# Mutating an antibody Fv against a RelE/ParE family toxin

Target, a type II toxin-antitoxin system RelE/ParE family toxin from Actinomycetes: MRYDTVFRPEARAEIRKLPRNVAVKVFRKLPELENDPWAFGTTALVGNPEVRRLRVLAYRVIYTVEQGRMIIWAVHVGHRSDVYD

Starting antibody Fv: VH: EVQLQQSGAELVRPGALVKLSCKASGFNLYYFSIHWVKQRPEQGLELIGWIDTLYRSLIYDPKFQDKASITADTSSNTAYLQLSSLTSEDTAVYYCARESYLTLIYWGQGTTLTVSS VL: DIKMTQSPSSMSASLGESVTITCKASRDIEGWLSWYQQKPWKSPKTLIYYTDDLKDGVPSRFSGSGSGQDYSLTISSLESDDTATYYCLQDYDKIYTFGSGTKLELK

Predicted structure:
Amino acid sequence: MRYDTVFRPEARAEIRKLPRNVAVKVFRKLPELENDPWAFGTTALVGNPEVRRLRVLAYRVIYTVEQGRMIIWAVHVGHRSDVYD
Amino acid sequence: EVQLQQSGAELVRPGALVKLSCKASGFNLYYFSIHWVKQRPEQGLELIGWIDTLYRSLIYDPKFQDKASITADTSSNTAYLQLSSLTSEDTAVYYCARESYLTLIYWGQGTTLTVSS
Amino acid sequence: DIKMTQSPSSMSASLGESVTITCKASRDIEGWLSWYQQKPWKSPKTLIYYTDDLKDGVPSRFSGSGSGQDYSLTISSLESDDTATYYCLQDYDKIYTFGSGTKLELK
Repeated sequence: MRYDTVFRPEARAEIRKLPRNVAVKVFRKLPELENDPWAFGTTALVGNPEVRRLRVLAYRVIYTVEQGRMIIWAVHVGHRSDVYD
Repeated sequence: EVQLQQSGAELVRPGALVKLSCKASGFNLYYFSIHWVKQRPEQGLELIGWIDTLYRSLIYDPKFQDKASITADTSSNTAYLQLSSLTSEDTAVYYCARESYLTLIYWGQGTTLTVSS
Repeated sequence: DIKMTQSPSSMSASLGESVTITCKASRDIEGWLSWYQQKPWKSPKTLIYYTDDLKDGVPSRFSGSGSGQDYSLTISSLESDDTATYYCLQDYDKIYTFGSGTKLELK
């Protein structure tokens, strides 16, 4: 099943402010997630299992999965414990 | 499969009004912005404006603000471009396009508008 | 609005050569630059977004580069199928603006 990516306004603004190398990696990961939003390297958020997280270097992409859509809510610097857990 | 199917060619007289359609299939128009692009014969591409129903955004390039009216009907999954007070300068191919990855990815086939006296 | 100065307006090249098309933005667009290919009587086709990200299915002989105000599209190992008009697009601002286009013909 293929999913369509939708950016919330806040996430759109955050992506435009990312360091270039991070933004490139985010965009290159999106096609893989559109085929499988639960792909290896993604995790559920503790305390809210419907919210998913993808790590890109020091950054996190926060998203939810709906019928046929992947909703990107935020892209921000990850907490240190999130990086190594 | 994402597709944008545009309405057929139009031949109209100066001063008339025309409404062009762009029917989406394979996605819900509510969640994606639709852009309209003009291309005059042997000339480049110009953005007219875009509509985003989810965020209630409707933006026009200033040069088209008094010429164009963009609407969308989510029940029919169709976007519309209305052009008024037509002149020969409006003779062009008009494209609709859906944004993805923060740029225009899916394009309609274009609608040819000819304004002829 | 952001003006895009694209050059050259047209060019001829031979099979197997490399060509480079440039776009200059009137201000820093932070890499938010896409490249499109358009063949006669066809709608534009996306080649590259965000400076150098190749859209799926686009041959690797197409490449993008640049930063700030200055961007380029390079087509290496030209094939006859590359005969087309190429456009850059800044997608940094609320209102996207296209370059004027570059018509590429193979001799």

The site combined a helical surface, including R12, I15, R16, R20, V24, F27, R28 and E34, with strand residues D4 to F7 and R69. The heavy chain covered the strands and reached onto the helices with CDR-H3, while the light chain lay over the stretch from I15 to R28.

Numbering is sequential along each chain, and residues without a chain label belong to the target. However plausible they look, all the structures and binding effects here were computed, not measured. Each variant was made from and compared with the reference, meaning the best design up to that point.

## Heavy-chain Y55R + E99D

Heavy-chain Y55, in CDR-H2, lay against R8 and P9 and hydrogen-bonded to the F7 backbone, while heavy-chain E99, in CDR-H3, paired with R12. The variant was predicted to bind worse and could not be placed reliably. An arginine near R8 may have been repelled, or the shorter aspartate may have fallen short of R12.

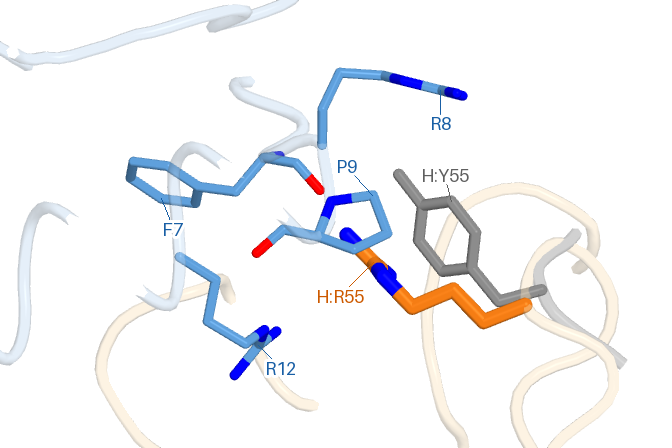
Heavy-chain Y55R overlaid on the reference pose near F7, R8, P9 and R12, with the old side chain gray, the new one orange and target residues blue. Each close-up shows one of several predicted models, with close polar atoms joined by dashes; the description keeps to bonds found in a majority of the models.

## Heavy-chain Y101V

This CDR-H3 tyrosine touched F27 and L30 and hydrogen-bonded to E34. With valine, the Fv was predicted to bind worse, and its position became uncertain. Valine probably lacked the reach to cover the hydrophobic residues, and it has no hydroxyl to offer E34.

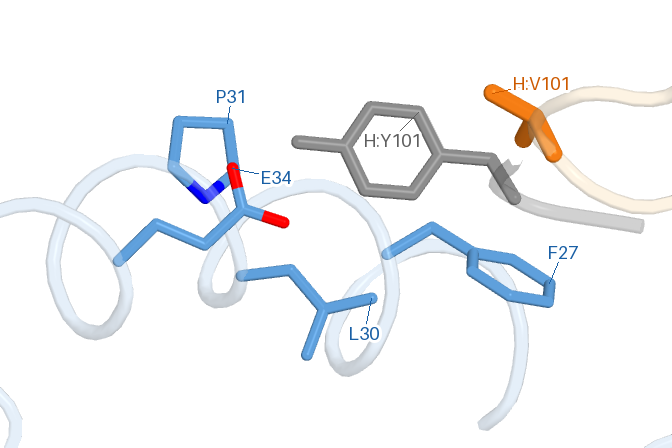
Heavy-chain Y101V with F27, L30, P31 and E34.

## Heavy-chain L102Y + light-chain Y50F + D53S + D91S

Heavy-chain L102 nestled among F7, R12, I15, R16 and F27. Light-chain Y50 covered A23, V24 and F27, and light-chain D53 formed a salt bridge with R28. The backbones of light-chain Y50 and D91 hydrogen-bonded to R20 and R16, respectively.

Together the mutations were predicted to weaken binding, and no dependable pose emerged. A buried hydroxyl at heavy-chain 102 is one possible cause, but none of the four can be singled out.

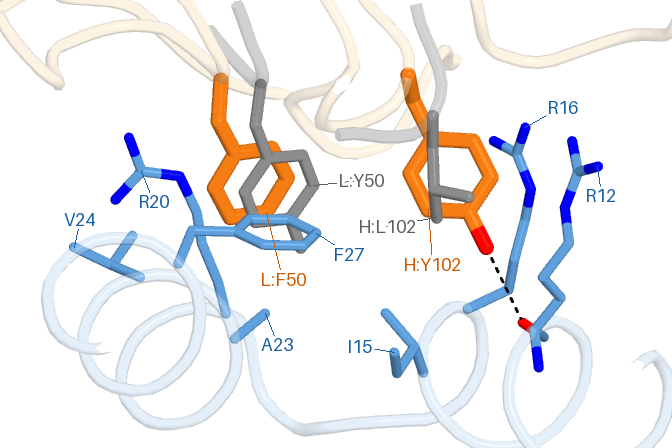
Heavy-chain L102Y and light-chain Y50F with R12, I15, R16, R20, A23, V24 and F27.

## Light-chain T51R

Light-chain T51, in CDR-L2, rested against R20 and hydrogen-bonded to it. The arginine variant was predicted to bind worse, with no clear placement on the toxin. A long cation beside R20 likely brought both crowding and repulsion.

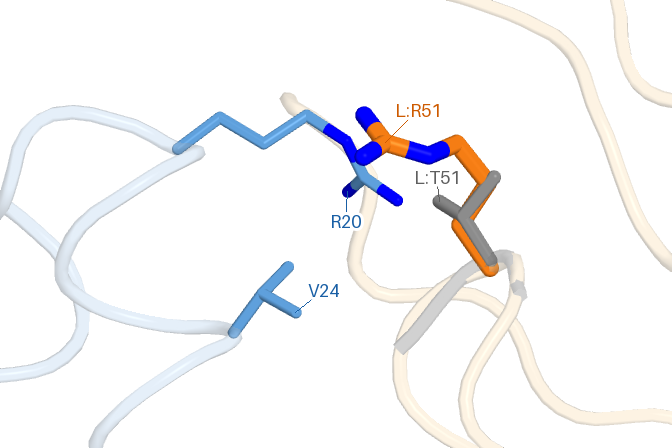
Light-chain T51R overlaid on the reference pose near R20 and V24.

## Heavy-chain L102F + light-chain Y92H

Heavy-chain L102 occupied the pocket formed by F7, R12, I15, R16 and F27, whereas light-chain Y92, in CDR-L3, only grazed R16. This pair was predicted to bind far better and became the reference.

The phenylalanine touched the same residues as the leucine, and the histidine remained peripheral. Heavy-chain Y31 lost a hydrogen bond to R69, and heavy-chain Y101 lost contact with F27. Fuller filling of the pocket by an aromatic ring seems the likeliest explanation, although this variant alone could not separate the mutations.

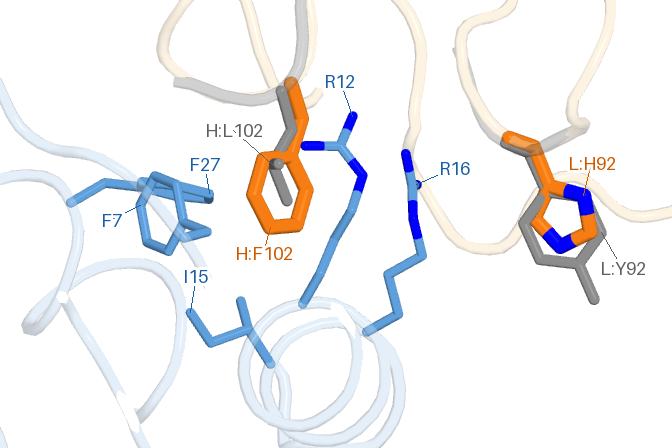
Heavy-chain L102F and light-chain Y92H with F7, R12, I15, R16 and F27.

## Heavy-chain Y31F + F32Y + Y55R + light-chain Y96P

In CDR-H1, heavy-chain Y31 leaned on R69 and heavy-chain F32 on D4 and V6. Heavy-chain Y55 touched R8 and P9, and light-chain Y96 hydrogen-bonded to R12. Predicted binding was far worse, and the complex had no trustworthy arrangement. Proline cannot make that side-chain hydrogen bond and may have distorted CDR-L3, while arginine again faced a basic patch. Either could have contributed.

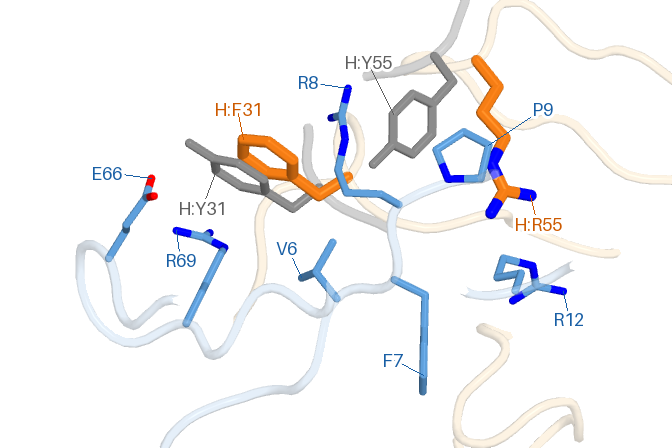
Heavy-chain Y55R and Y31F with V6, F7, R8, P9, R12, E66 and R69.

## Heavy-chain R98N + light-chain W32V

Heavy-chain R98, at the base of CDR-H3, paired with D4, and light-chain W32, in CDR-L1, spread across I15, R16 and F27. The variant was predicted to bind far worse and had no convincing pose. Removing both a charge pair and a broad aromatic surface was presumably too costly, though the share of each is unknown.

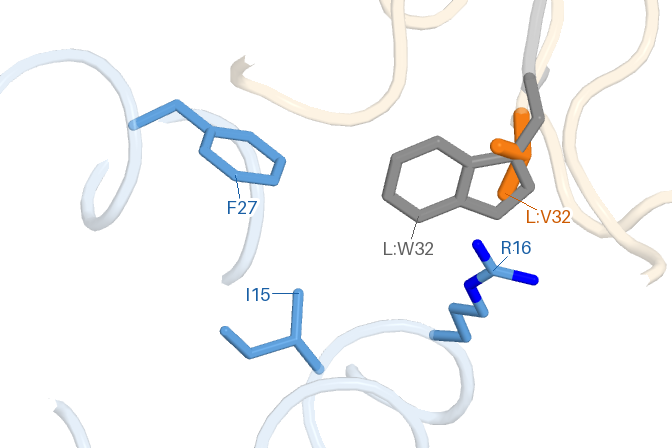
Light-chain W32V with I15, R16 and F27.

## Heavy-chain Y55E

In the reference, heavy-chain Y55 lay against R8 and P9. Glutamate was predicted to bind better and was carried forward. It kept the P9 contact and formed a salt bridge with R8, while light-chain Y50 gained contact with R20. A smaller side chain without positive charge may suit this arginine-flanked spot, whether or not the bridge itself mattered.

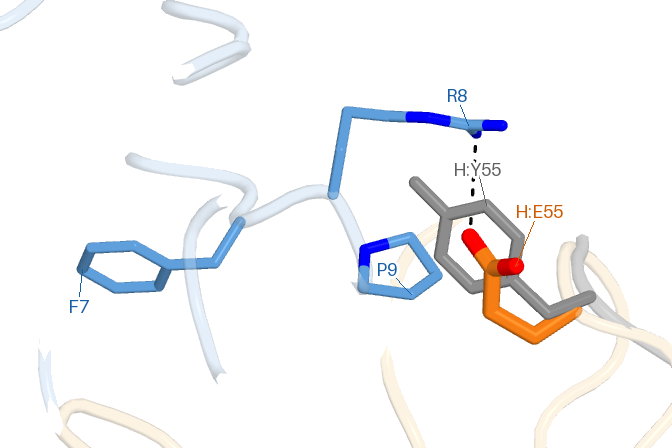
Heavy-chain Y55E with F7, R8 and P9.

## Heavy-chain F102E

The ring of heavy-chain F102 sat between F7, I15 and F27, flanked by R12 and R16. With glutamate there, the Fv was predicted to bind far worse and could not be positioned with any certainty. The nearby arginines apparently did not compensate for putting a carboxylate against a hydrophobic floor.

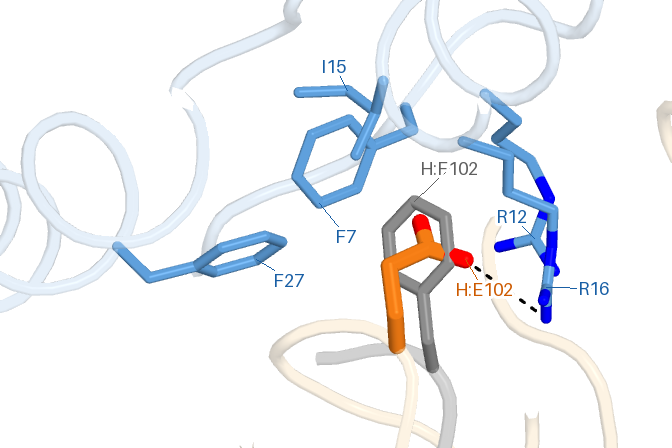
Heavy-chain F102E with F7, R12, I15, R16 and F27.

## Light-chain D53N

Light-chain D53, in CDR-L2, made a salt bridge with R28. The neutral amide was predicted to bind better, making this the new reference. Asparagine hydrogen-bonded to R28, and elsewhere heavy-chain E55 lost its bridge to R8. The contacts do not readily explain the gain, but a neutral group may be easier to desolvate beside V24 and F27.

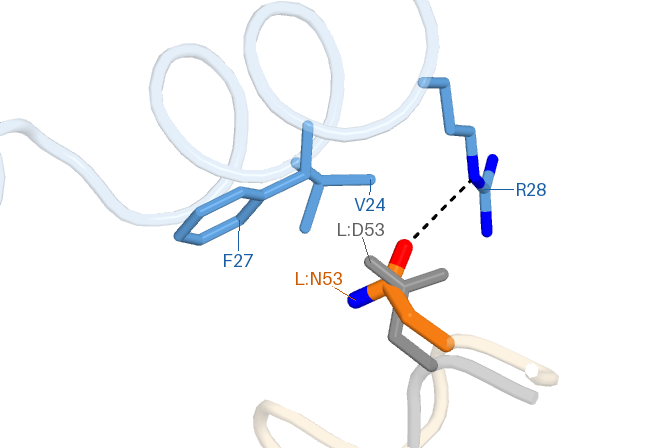
Light-chain D53N with V24, F27 and R28.

## Light-chain D91Y

Light-chain D91, in CDR-L3, hydrogen-bonded to R16 through its backbone. Tyrosine left predicted binding about the same and was not kept. The bond survived, as a main-chain interaction can. Light-chain T51 and G66 gained hydrogen bonds to R20 and light-chain D52 a bridge to R28, while light-chain Y49 lost F27, all without net benefit.

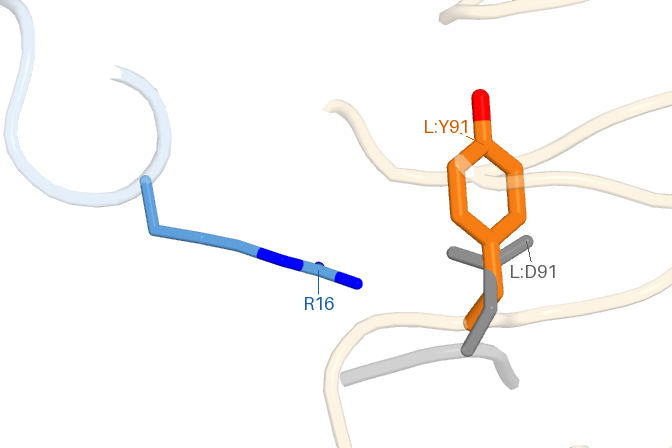
Light-chain D91Y with R16.

## Heavy-chain F32Y + S100K + light-chain N53I + I95V

Heavy-chain F32 touched D4 and V6, and light-chain N53 hydrogen-bonded to R28. Neither heavy-chain S100 nor light-chain I95 had a persistent target contact. The combination was predicted to bind better and replaced the reference.

Heavy-chain Y32 kept the old contacts, reached T5 and hydrogen-bonded to its backbone. Heavy-chain K100 bridged D4 and E34, an acidic spot on this largely basic surface. Light-chain I53 traded R28 for hydrophobic contact with V24 and F27, and light-chain V95 stayed out of contact. The first three all look complementary, but their contributions were not isolated.

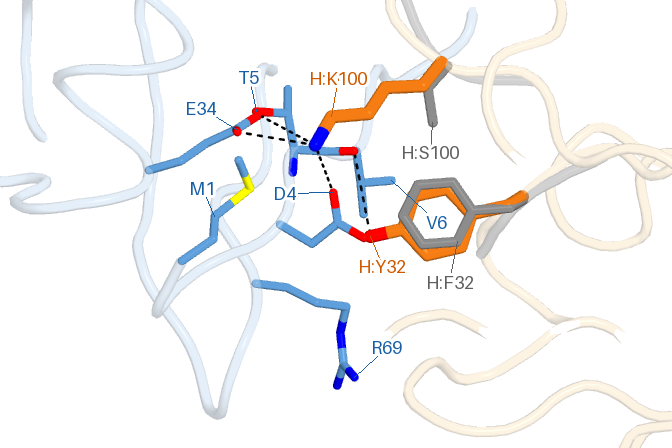
Heavy-chain F32Y and S100K with M1, D4, T5, V6, E34 and R69.

## Light-chain H92Y

This mutation restored the original tyrosine where histidine just brushed R16. The variant was predicted to bind about as well as the reference, so histidine stayed. Tyrosine was equally peripheral, which suggests that heavy-chain L102F had supplied the large gain when the two positions changed together.

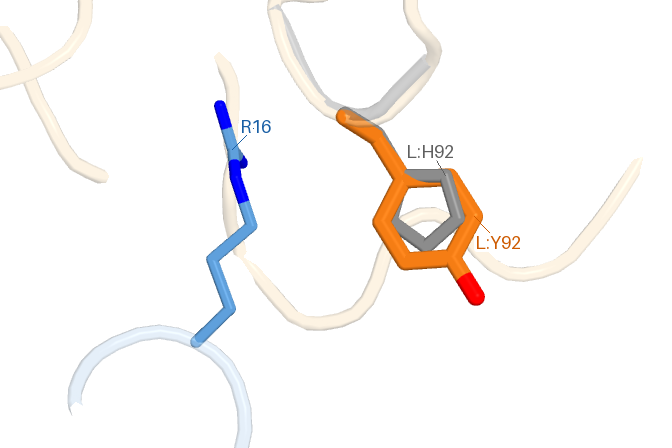
Light-chain H92Y with R16.

## Heavy-chain Y31V + light-chain Y49E

Heavy-chain Y31 rested on V6 and R69, and light-chain Y49, a framework residue, on F27. The pair was predicted to bind far worse.

Valine still touched V6 and R69 and added D4, but glutamate made no lasting contact. Heavy-chain Y32 slipped off T5 and V6, and heavy-chain E55 lost a bridge it had by then formed with R12. New contacts from heavy-chain L54 to V6 and R8, and from heavy-chain Y101 to F7, did not compensate. Uncovering F27 and disturbing the fit along the strand may both have hurt.

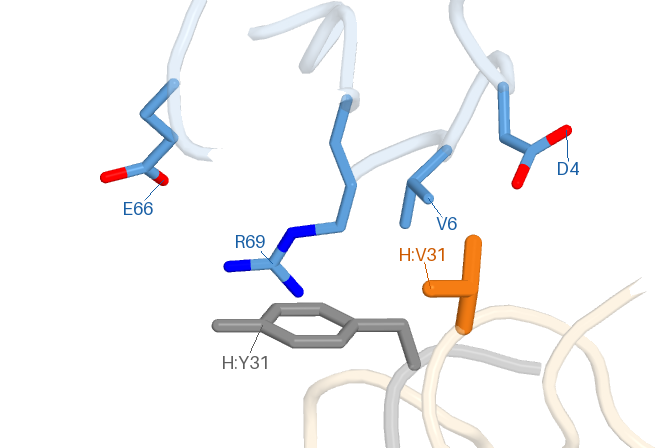
Heavy-chain Y31V with D4, V6, E66 and R69.

## Heavy-chain F102D

Heavy-chain F102 still filled the pocket of F7, R12, I15, R16 and F27. Aspartate was predicted to bind worse. It formed salt bridges with R12 and R16 but gave up F7, I15 and F27. Heavy-chain D52 also paired with R12, and the light-chain H92 backbone bonded to R16. Even these added polar contacts seemed a poor exchange for hydrophobic burial.

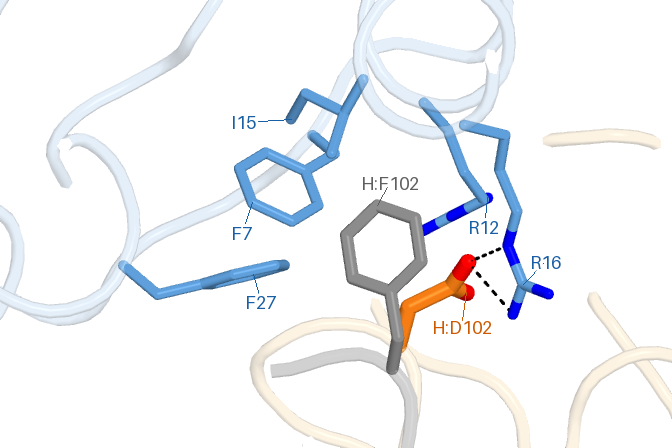
Heavy-chain F102D with F7, R12, I15, R16 and F27.

## Heavy-chain E55T

Heavy-chain E55 touched P9 and paired with R12. Predicted binding was essentially unchanged with threonine, and glutamate was retained. Threonine kept only the P9 contact, so the salt bridge apparently added little. The earlier gain here may have owed more to replacing the bulky tyrosine than to adding charge.

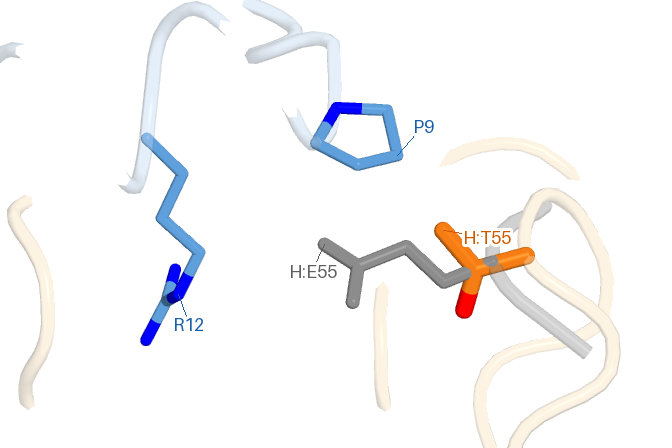
Heavy-chain E55T with P9 and R12.

## Heavy-chain N28D + D52S + T53L + light-chain G31S

Heavy-chain N28 was at the fringe of R69, and light-chain G31 at the fringe of R20. Heavy-chain D52 and T53 had no stable target contacts. This variant was predicted to bind better and became the reference.

Light-chain S31 now lay against R20, and its neighbor, light-chain W32, regained contact with I15. Heavy-chain D28 remained marginal, and heavy-chain S52 and L53 stayed off the target. A snugger CDR-L1 is a plausible reason, but indirect effects of the heavy-chain mutations cannot be excluded.

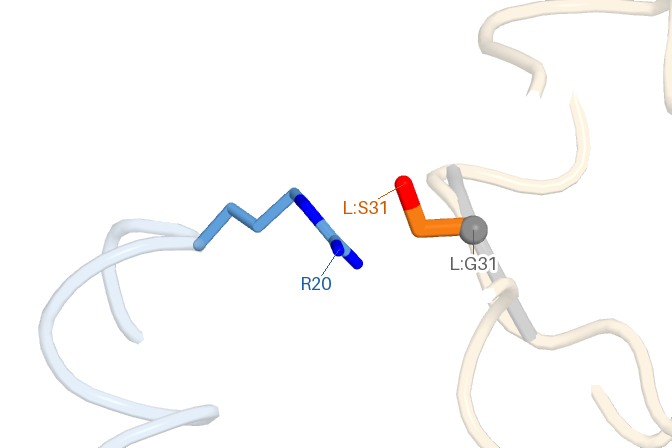
Light-chain G31S with R20.

## Heavy-chain R98A + light-chain D91E

Heavy-chain R98 formed a salt bridge with D4, and the light-chain D91 backbone bonded to R16. The variant was predicted to bind worse and was dropped.

Glutamate preserved the backbone bond, but alanine no longer reached the target. Heavy-chain Y32 left T5 and V6 to hydrogen-bond with D4, and light-chain S31 gained a hydrogen bond to R20. Since light-chain 91 had tolerated tyrosine, losing the arginine is the likelier cause, though it was not tested alone.

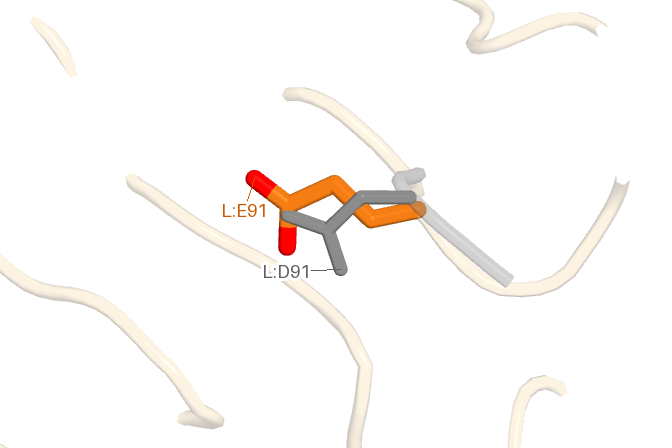
Close-up of light-chain D91E.

## The final design

The best design carried heavy-chain N28D + F32Y + D52S + T53L + Y55E + S100K + L102F and light-chain G31S + D53I + Y92H + I95V. It was predicted to bind far better than the starting Fv, with a confidently modelled interface.

Final sequence: VH: EVQLQQSGAELVRPGALVKLSCKASGFDLYYYSIHWVKQRPEQGLELIGWISLLERSLIYDPKFQDKASITADTSSNTAYLQLSSLTSEDTAVYYCAREKYFTLIYWGQGTTLTVSS VL: DIKMTQSPSSMSASLGESVTITCKASRDIESWLSWYQQKPWKSPKTLIYYTDILKDGVPSRFSGSGSGQDYSLTISSLESDDTATYYCLQDHDKVYTFGSGTKLELK

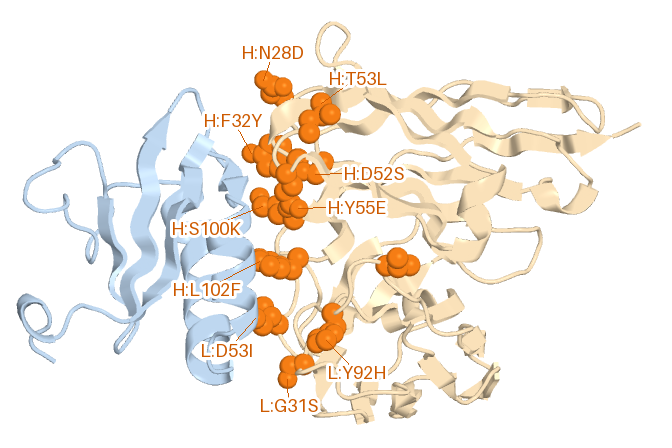
The whole final complex, with the target pale blue, the Fv pale orange and side chains that differ from the start as orange spheres.

## What this target wants from a binder

Above all, the predictions favored hydrophobic coverage of F7, I15 and F27. Heavy-chain 102 did best with phenylalanine, and heavy-chain 101 with a tyrosine reaching L30 and E34. Light-chain W32, Y49 and Y50 completed the aromatic cover of F27, and light-chain 53 did well with an uncharged residue, asparagine or isoleucine.

Around that core, the favored design set heavy-chain R98 and K100 against the acidic D4 and E34 patch, heavy-chain E99 and light-chain Y96 against R12, and light-chain S31 and D52 against R20. Tyrosines at heavy-chain 31 and 32 covered the strands. Much of this support came from combined mutations or retained contacts. Heavy-chain 55 accepted glutamate or threonine, and light-chain 91 and 92 appeared tolerant.

The predictions argued against acids at heavy-chain 102, shrinking the interface aromatics, and arginine at light-chain 51. Less certainly, they disfavored arginine at heavy-chain 55 and removal of heavy-chain R98. Extra salt bridges were no substitute for covering the hydrophobic center.